Redesigning a nanobody against a HEAT repeat protein

The target is a HEAT repeat domain-containing protein from Desulfobacterales.

Target sequence: MSFRRLKIEVLSLLRQADLAPALQTIAAMPARQVINPLFGLLYHTDLRVRWHTITAMGTVVAGLADHDLEAARVIVRRLMWNLNDESGGIGWGSPEAMGEILARHTRLAEEYAPILISYIDPQGNFLEHATLQQGALWAVGRLARSRPQRVQAGAPLLLPFIGSSDNALRGLAVWAAIPFEDTPLTEAIRPLRSDPSIITLFSERRLVQTTIAELASAAVDTPNSLVTGAPSGKR

Starting nanobody, numbered sequentially rather than by an antibody scheme: QVQLQESGGGLVQPGGSLRLSCAASGSTISSADVGWYRQAPGKQREPVAISINPNNAFYAEPVKGRFTISRDNAQNKVYLQMNSLKPEDTAVYYCWLFNIRSLKQSWGQGTQVTVSS

Structure prediction before any mutation:
């Protein structure tokens, strides 16, 4: 099958509203062949396609890692290489894809979570473009729900984003902070329980709109942070 | 302390070729990802090519099929062969190394490539 035909087929699957059967079909394809169309779709203009591609990338790469860990490492490093594009275009979706891959695979999370955290660290590999910052915050929040010990060092790095004037960055930082047990974060979030700003969040395989106030209430009023890392309301 | 030293830049006519070289010290390239980035006047820095290991290299779309990255592990050097050069390839080219154990990046000082009649 040609690359062009494969990309058209993969795109057709990722446009579907029901992602589960699309993921099953994509996961049955040879991982090394399907990876290239997935890279091309990470920065697709349609948000459903982009987020479905992020999920598919996580599924395919984690599955590949079970049988060929080095091949999976190469793909993670390719995502990282795209993130050094200061123009920001080809790196869109890459932080989210890293987060999804690491959330699904223990060894890759162990090896690469420190670099993911470094993307929100001003003293590390800080990502300057706002779209990439949103992706990195989402990736930290995704990983905090599945593997909280791998990102615990990132808790203080969320504080500048919680104070951001950018609604998307502020809301994603609040959402990412929910599973952390950190008093400075809780106190910084507490005033945001009155913040009516709306953000779009990919949660439980769906794009949803929520307010920062709702996210802040979940972060402050929840008696236990979920050390297991399960997404809020997802089973 | 990793140091990267580029060479081989210069002035070349459209359609010509150049070979960039990057000498690494303070780290072996055999245990690293290595690559090239470029920055044209008034533009932001962008990726050109990466070698993750001898069998895995990736290229930015504008240079695919024209540029080839390679390694010499014995000399601890990285090369970028640039063929069919165009005026839009004019930039400062930077060598890049990523140490996969320490997760640290290192950058060279850059070498100028100018493609003009």

All structures and binding effects described here are computed, not measured.

1. The first trial makes the replacements P54E, A57L and I100F. Binder Pro54 and Ala57 in CDR2 have no stable contact with the target, while Ile100 in CDR3 rests against target Arg77. The combination is predicted to strengthen binding and becomes the working design. Phe100 only grazes Arg77, the other new residues stay out of contact, and binder Gln105 loses its hydrogen bond to target Asn125, so the contacts do not explain the gain.

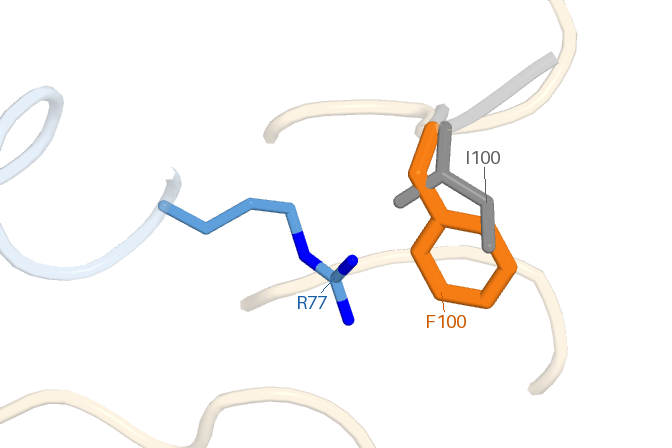
I100F beside target Arg77, with the old side chain gray, the new one orange and the target blue. Dashes in these pictures mark polar contacts in a single prediction; only those that persist from model to model count as bonds in the text.

2. Next come T28D, N53D, N99D and R101S. Of the original residues, only Asn53 reaches the target, brushing its Glu70, Val74 and Arg77. Predicted affinity increases greatly, and all four replacements are kept. None makes a lasting contact, but binder Phe100 now lies against target Met80 and Ile115, and the backbone of binder Ala49 hydrogen-bonds to target Trp81. The benefit may be indirect, with the loop settling so that the phenyl ring covers a hydrophobic patch.

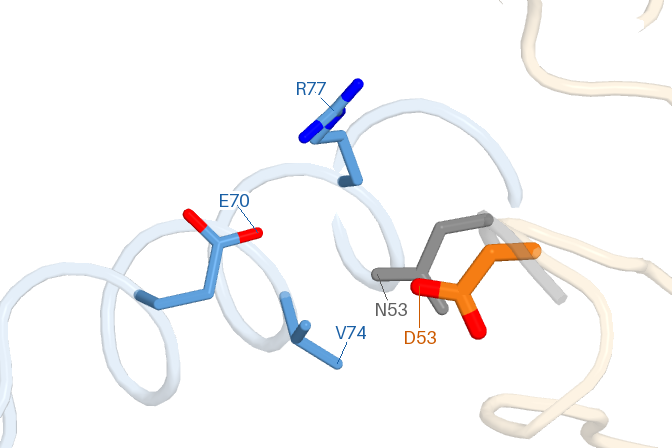
N53D with target Glu70, Val74 and Arg77.

3. This trial combines D33N, F58M, Y59F and L103W. Binder Asp33 forms a salt bridge with target Arg77, Phe58 covers target Val74 and Arg78, and Tyr59 grazes target Trp81. Binder Leu103 sits against target Pro114 and Ile115. The result is a large predicted loss, and the working design stands. The variant cannot be placed reliably on the target. Removing the charge that pairs with Arg77 is one possible cause.

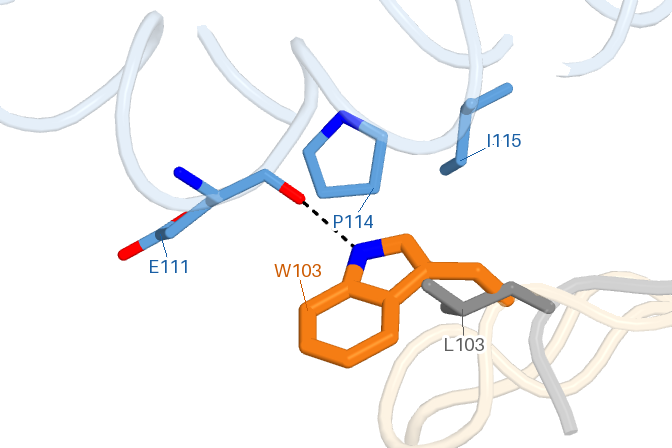
L103W with target Glu111, Pro114 and Ile115.

4. S31T and A32S in CDR1 accompany N55E in CDR2, all at positions without stable target contacts. Predicted affinity decreases sharply, so the set is dropped. The binder shifts, its Glu55 brushes target Arg4, and its Pro47 leaves target Ile90. These small contact changes do not readily account for so large an effect.

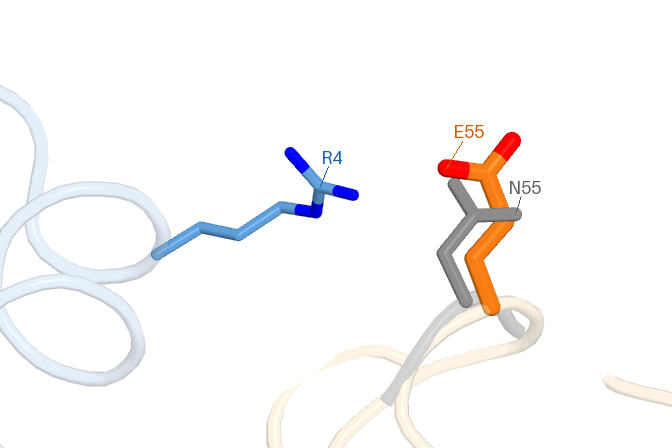
N55E near target Arg4, with the old binder overlaid on the new pose.

5. I52D, F58I and F98V alter three hydrophobic binder residues. Ile52 meets target Val74 and Arg77, Phe58 meets target Val74 and Arg78, and Phe98 meets target Met80 and Ile115. The trial is predicted to weaken binding severely and is set aside. No dependable pose emerges. Putting a charge beside Val74 while shrinking two aromatic side chains plausibly undermines the nonpolar packing.

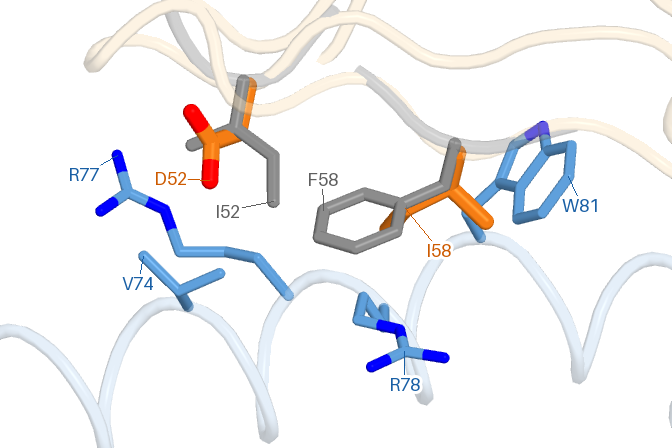
F58I and I52D overlaid on the earlier pose, with target Val74, Arg77, Arg78 and Trp81.

6. The replacements are I29F, I52F, N55D and N56D. Binder Ile52 touches target Val74 and Arg77, and Asn56 also touches Val74, whereas Ile29 and Asn55 have no lasting partner. A large predicted loss leaves the working design unchanged. The binding arrangement is uncertain, so contacts offer no explanation, although a rigid ring might fit poorly in place of Ile52.

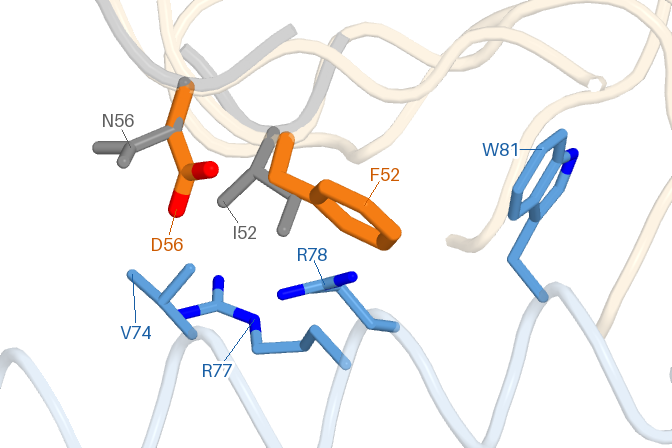
I52F and N56D overlaid on the earlier pose, with target Val74, Arg77, Arg78 and Trp81.

7. N56S, F58I and L103F come together. Binder Asn56 and Phe58 share target Val74, with Phe58 also reaching target Arg78, while Leu103 lies on target Pro114 and Ile115. Predicted affinity decreases steeply, and the variant is discarded. Phe103 preserves the leucine's contacts, but Ser56 disengages and Ile58 sits against target Arg78 and Trp81. Reduced coverage of Val74 may contribute, as may the loss of binder Ala49's hydrogen bond to Trp81.

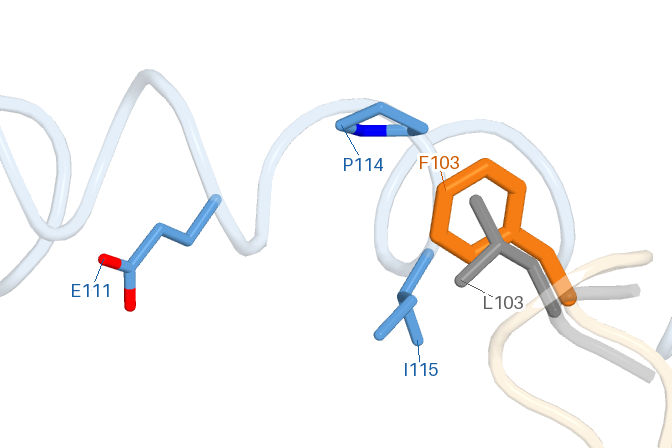
L103F with target Glu111, Pro114 and Ile115.

8. This trial makes D28S, A32S, N56D and S102I. Among these binder positions, only Asn56 has a steady partner, target Val74. Predicted binding is essentially unchanged, and the working design is retained. Asp56 keeps the Val74 contact, probably because aspartate has nearly the shape of asparagine.

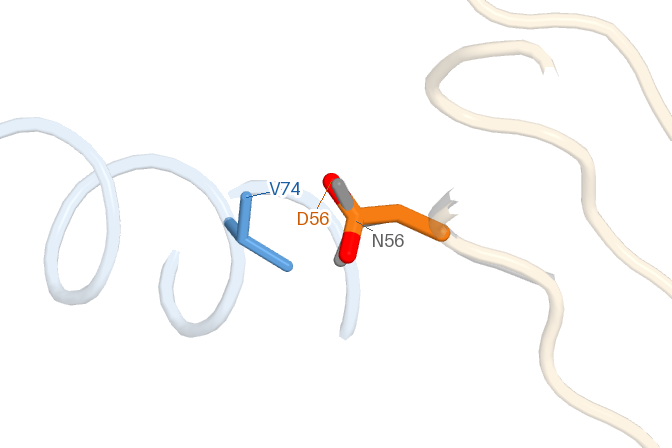
N56D beside target Val74.

9. N56T, F58Y, Y59F and W96E follow. Binder Asn56 touches target Val74, and Phe58 touches target Val74 and Arg78. Binder Trp96 packs against target Trp81, which Tyr59 skims. The set is predicted to weaken binding greatly and is not kept. The nanobody docks differently: Thr56 reaches target Lys7 and Tyr43, Tyr58 meets target Ile90, and Glu96 forms a salt bridge with target Arg78. Losing the broad contact between the two tryptophans may destabilize the original arrangement.

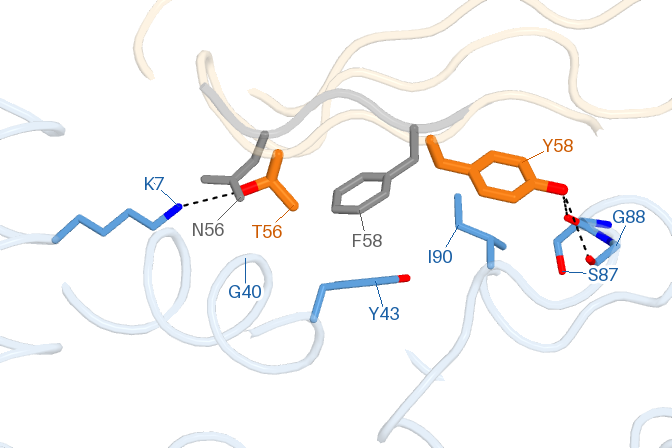
F58Y and N56T with target Lys7, Tyr43 and Ile90, the old binder overlaid on the new pose.

10. S31T, N55E and S102I change one residue in each CDR, none in stable contact with the target. There is a predicted gain, and this becomes the working design. The new residues also stay out of contact, and binder Asp53 approaches the like-charged target Glu70, so the contacts leave the gain unexplained. Each replacement has already appeared in trial 4 or 8, which shows why one combination cannot settle the value of its parts.

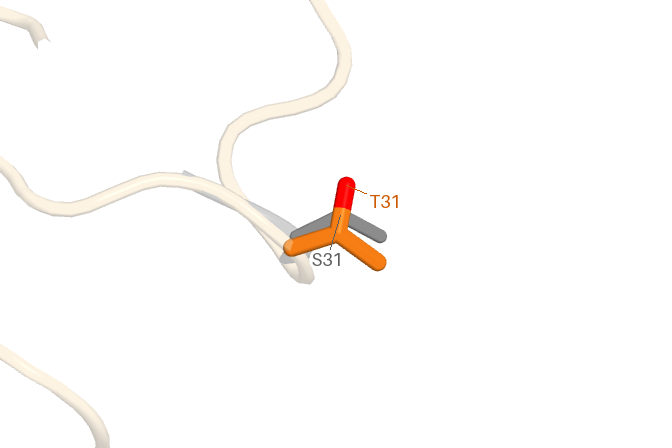
S31T, with no target residue near enough to draw.

11. F98I, L103I and K104S all fall in CDR3. Binder Phe98 covers target Met80 and Ile115, Leu103 touches Ile115, and Lys104 hydrogen-bonds to the backbone of target Gln123. Predicted affinity decreases markedly, and the replacements are dropped. Ile103 still packs against the target, but Ile98 merely grazes Met80 and Ser104 lacks the Gln123 bond. The shorter side chains at 98 and 104 probably cannot span the same distances.

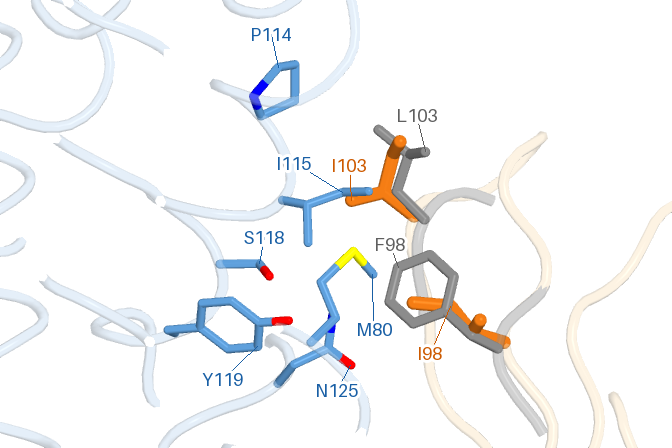
L103I and F98I with target Met80, Pro114, Ile115 and Asn125.

12. The next set is N56D, F100T and I102S. Binder Asn56 contacts target Val74, Phe100 spans target Arg77, Met80 and Ile115, and Ile102 has no steady partner. A large predicted loss follows, so the working design stays. Asp56 holds its contact, but Thr100 only brushes Arg77. Hydrogen bonds elsewhere disappear, although binder Asp53 gains a salt bridge to Arg77. Since N56D is tolerated in trial 8, losing the ring is the likeliest cause, though it is not tested alone.

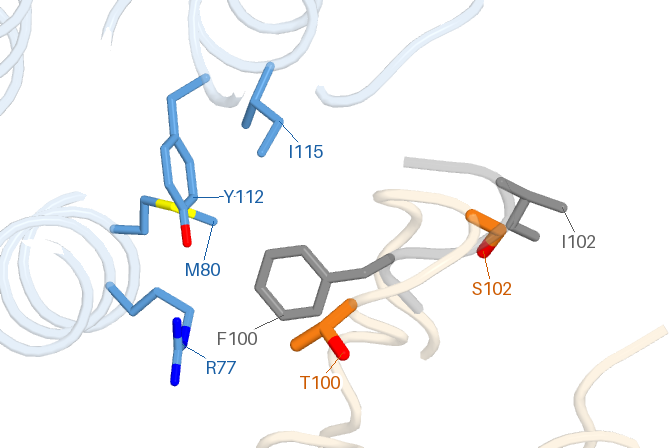
F100T and I102S with target Arg77, Met80, Tyr112 and Ile115.

13. This trial introduces D33Y, I50H, F100W and K104T. Binder Asp33 pairs with target Arg77, Ile50 touches target Trp81, Phe100 covers target Arg77, Met80 and Ile115, and Lys104 bonds to target Gln123. Binding is predicted to weaken substantially, and nothing is carried forward. In a shifted pose, Tyr33 skims target Arg78 and the other three disengage. The missing salt bridge and altered ring sizes could both contribute.

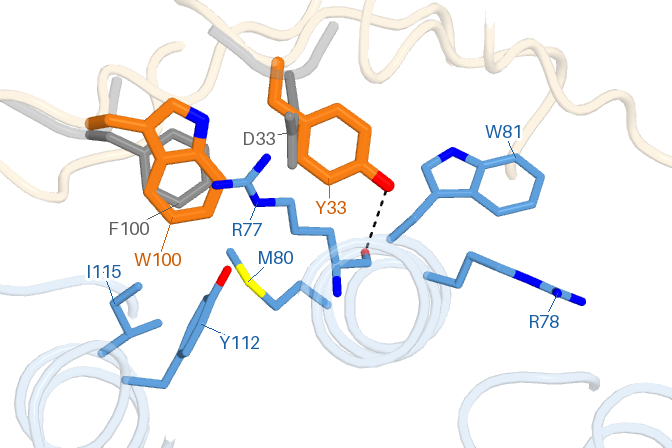
F100W and D33Y with target Arg77, Arg78, Met80, Trp81 and Ile115.

14. E55R, F100W, I102T and K104R are tried together. Binder Phe100 occupies the patch around target Met80 and Lys104 reaches target Gln123, while Glu55 and Ile102 have no stable contacts. The predicted loss is large, and the variant is set aside. The binder takes another orientation, with Trp100 against target Phe3 and Arg4, and Arg104 paired with target Asp85. Both trials containing Trp100 move the binder, hinting that tryptophan is too bulky for phenylalanine's site.

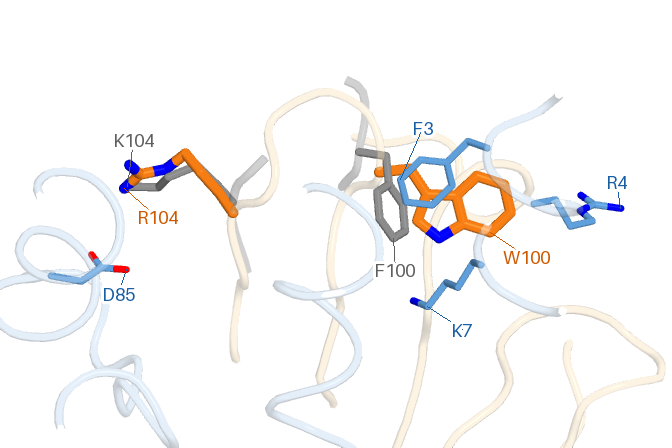
F100W and K104R with target Phe3, Arg4, Lys7 and Asp85, the old binder overlaid on the new pose.

15. The replacements here are I52L, Y59L and K104R. Binder Ile52 rests on target Val74 and Arg77, Tyr59 grazes target Trp81, and Lys104 bonds to target Gln123. Predicted affinity decreases, and the working design remains. These contacts survive, with Leu52 adding a backbone hydrogen bond to Arg77 and Arg104 touching target Gly124. However, the pose shifts, breaking hydrogen bonds from binder Tyr37 to target Asn84 and from binder Ala49 to Trp81. Those framework losses may outweigh the local additions.

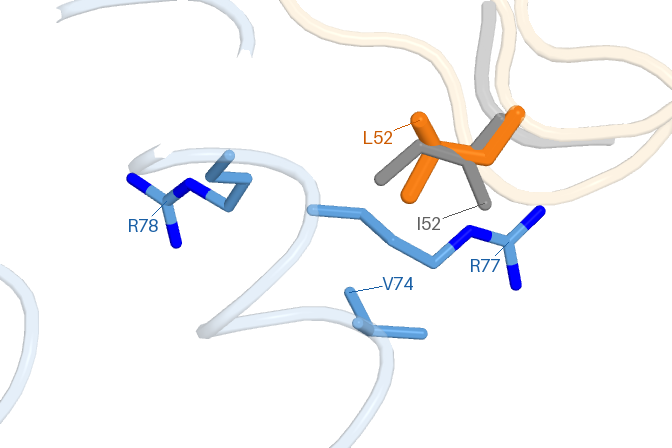
I52L with target Val74, Arg77 and Arg78.

The best design overall comes from trial 10 and shows a large predicted gain over the start. It carries T28D, S31T, N53D, P54E, N55E, A57L, N99D, I100F, R101S and S102I.

Final sequence: QVQLQESGGGLVQPGGSLRLSCAASGSDISTADVGWYRQAPGKQREPVAISIDEENLFYAEPVKGRFTISRDNAQNKVYLQMNSLKPEDTAVYYCWLFDFSILKQSWGQGTQVTVSS

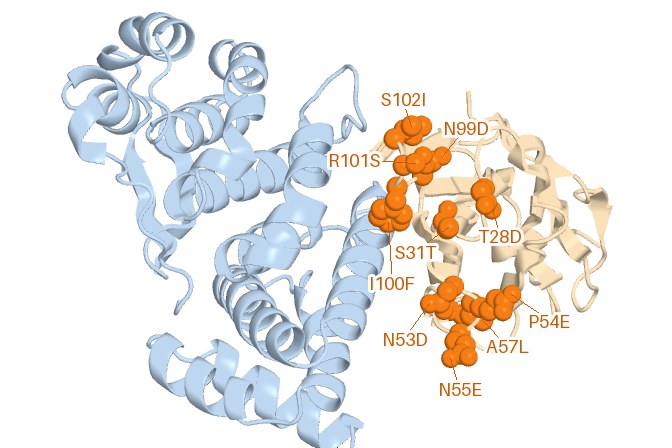
The final complex, with the target pale blue, the binder pale orange and side chains that differ from the start as orange spheres.

The predictions favor a binder that covers the target's helical surface with closely fitting hydrophobic side chains. Binder Phe98 and Phe100 cover target Met80 and Ile115, with Leu103 alongside. Binder Ile52 and Phe58 cover target Val74, where asparagine or aspartate at binder position 56 also fits, and binder Ile50 and Trp96 meet target Trp81.

The favored polar contacts link binder Asp33 to target Arg77, Lys104 to the backbone of target Gln123, Tyr37 and Gln105 to target Asn84, and Arg45 to target Glu86. Combinations that shrink the interface phenylalanines, put tryptophan at 100, remove the charge at 33 or place an acid at 52 or 96 all bring predicted losses, though no replacement is tested alone. The predicted gains come from sets that preserve the core and mostly vary the loop positions around it.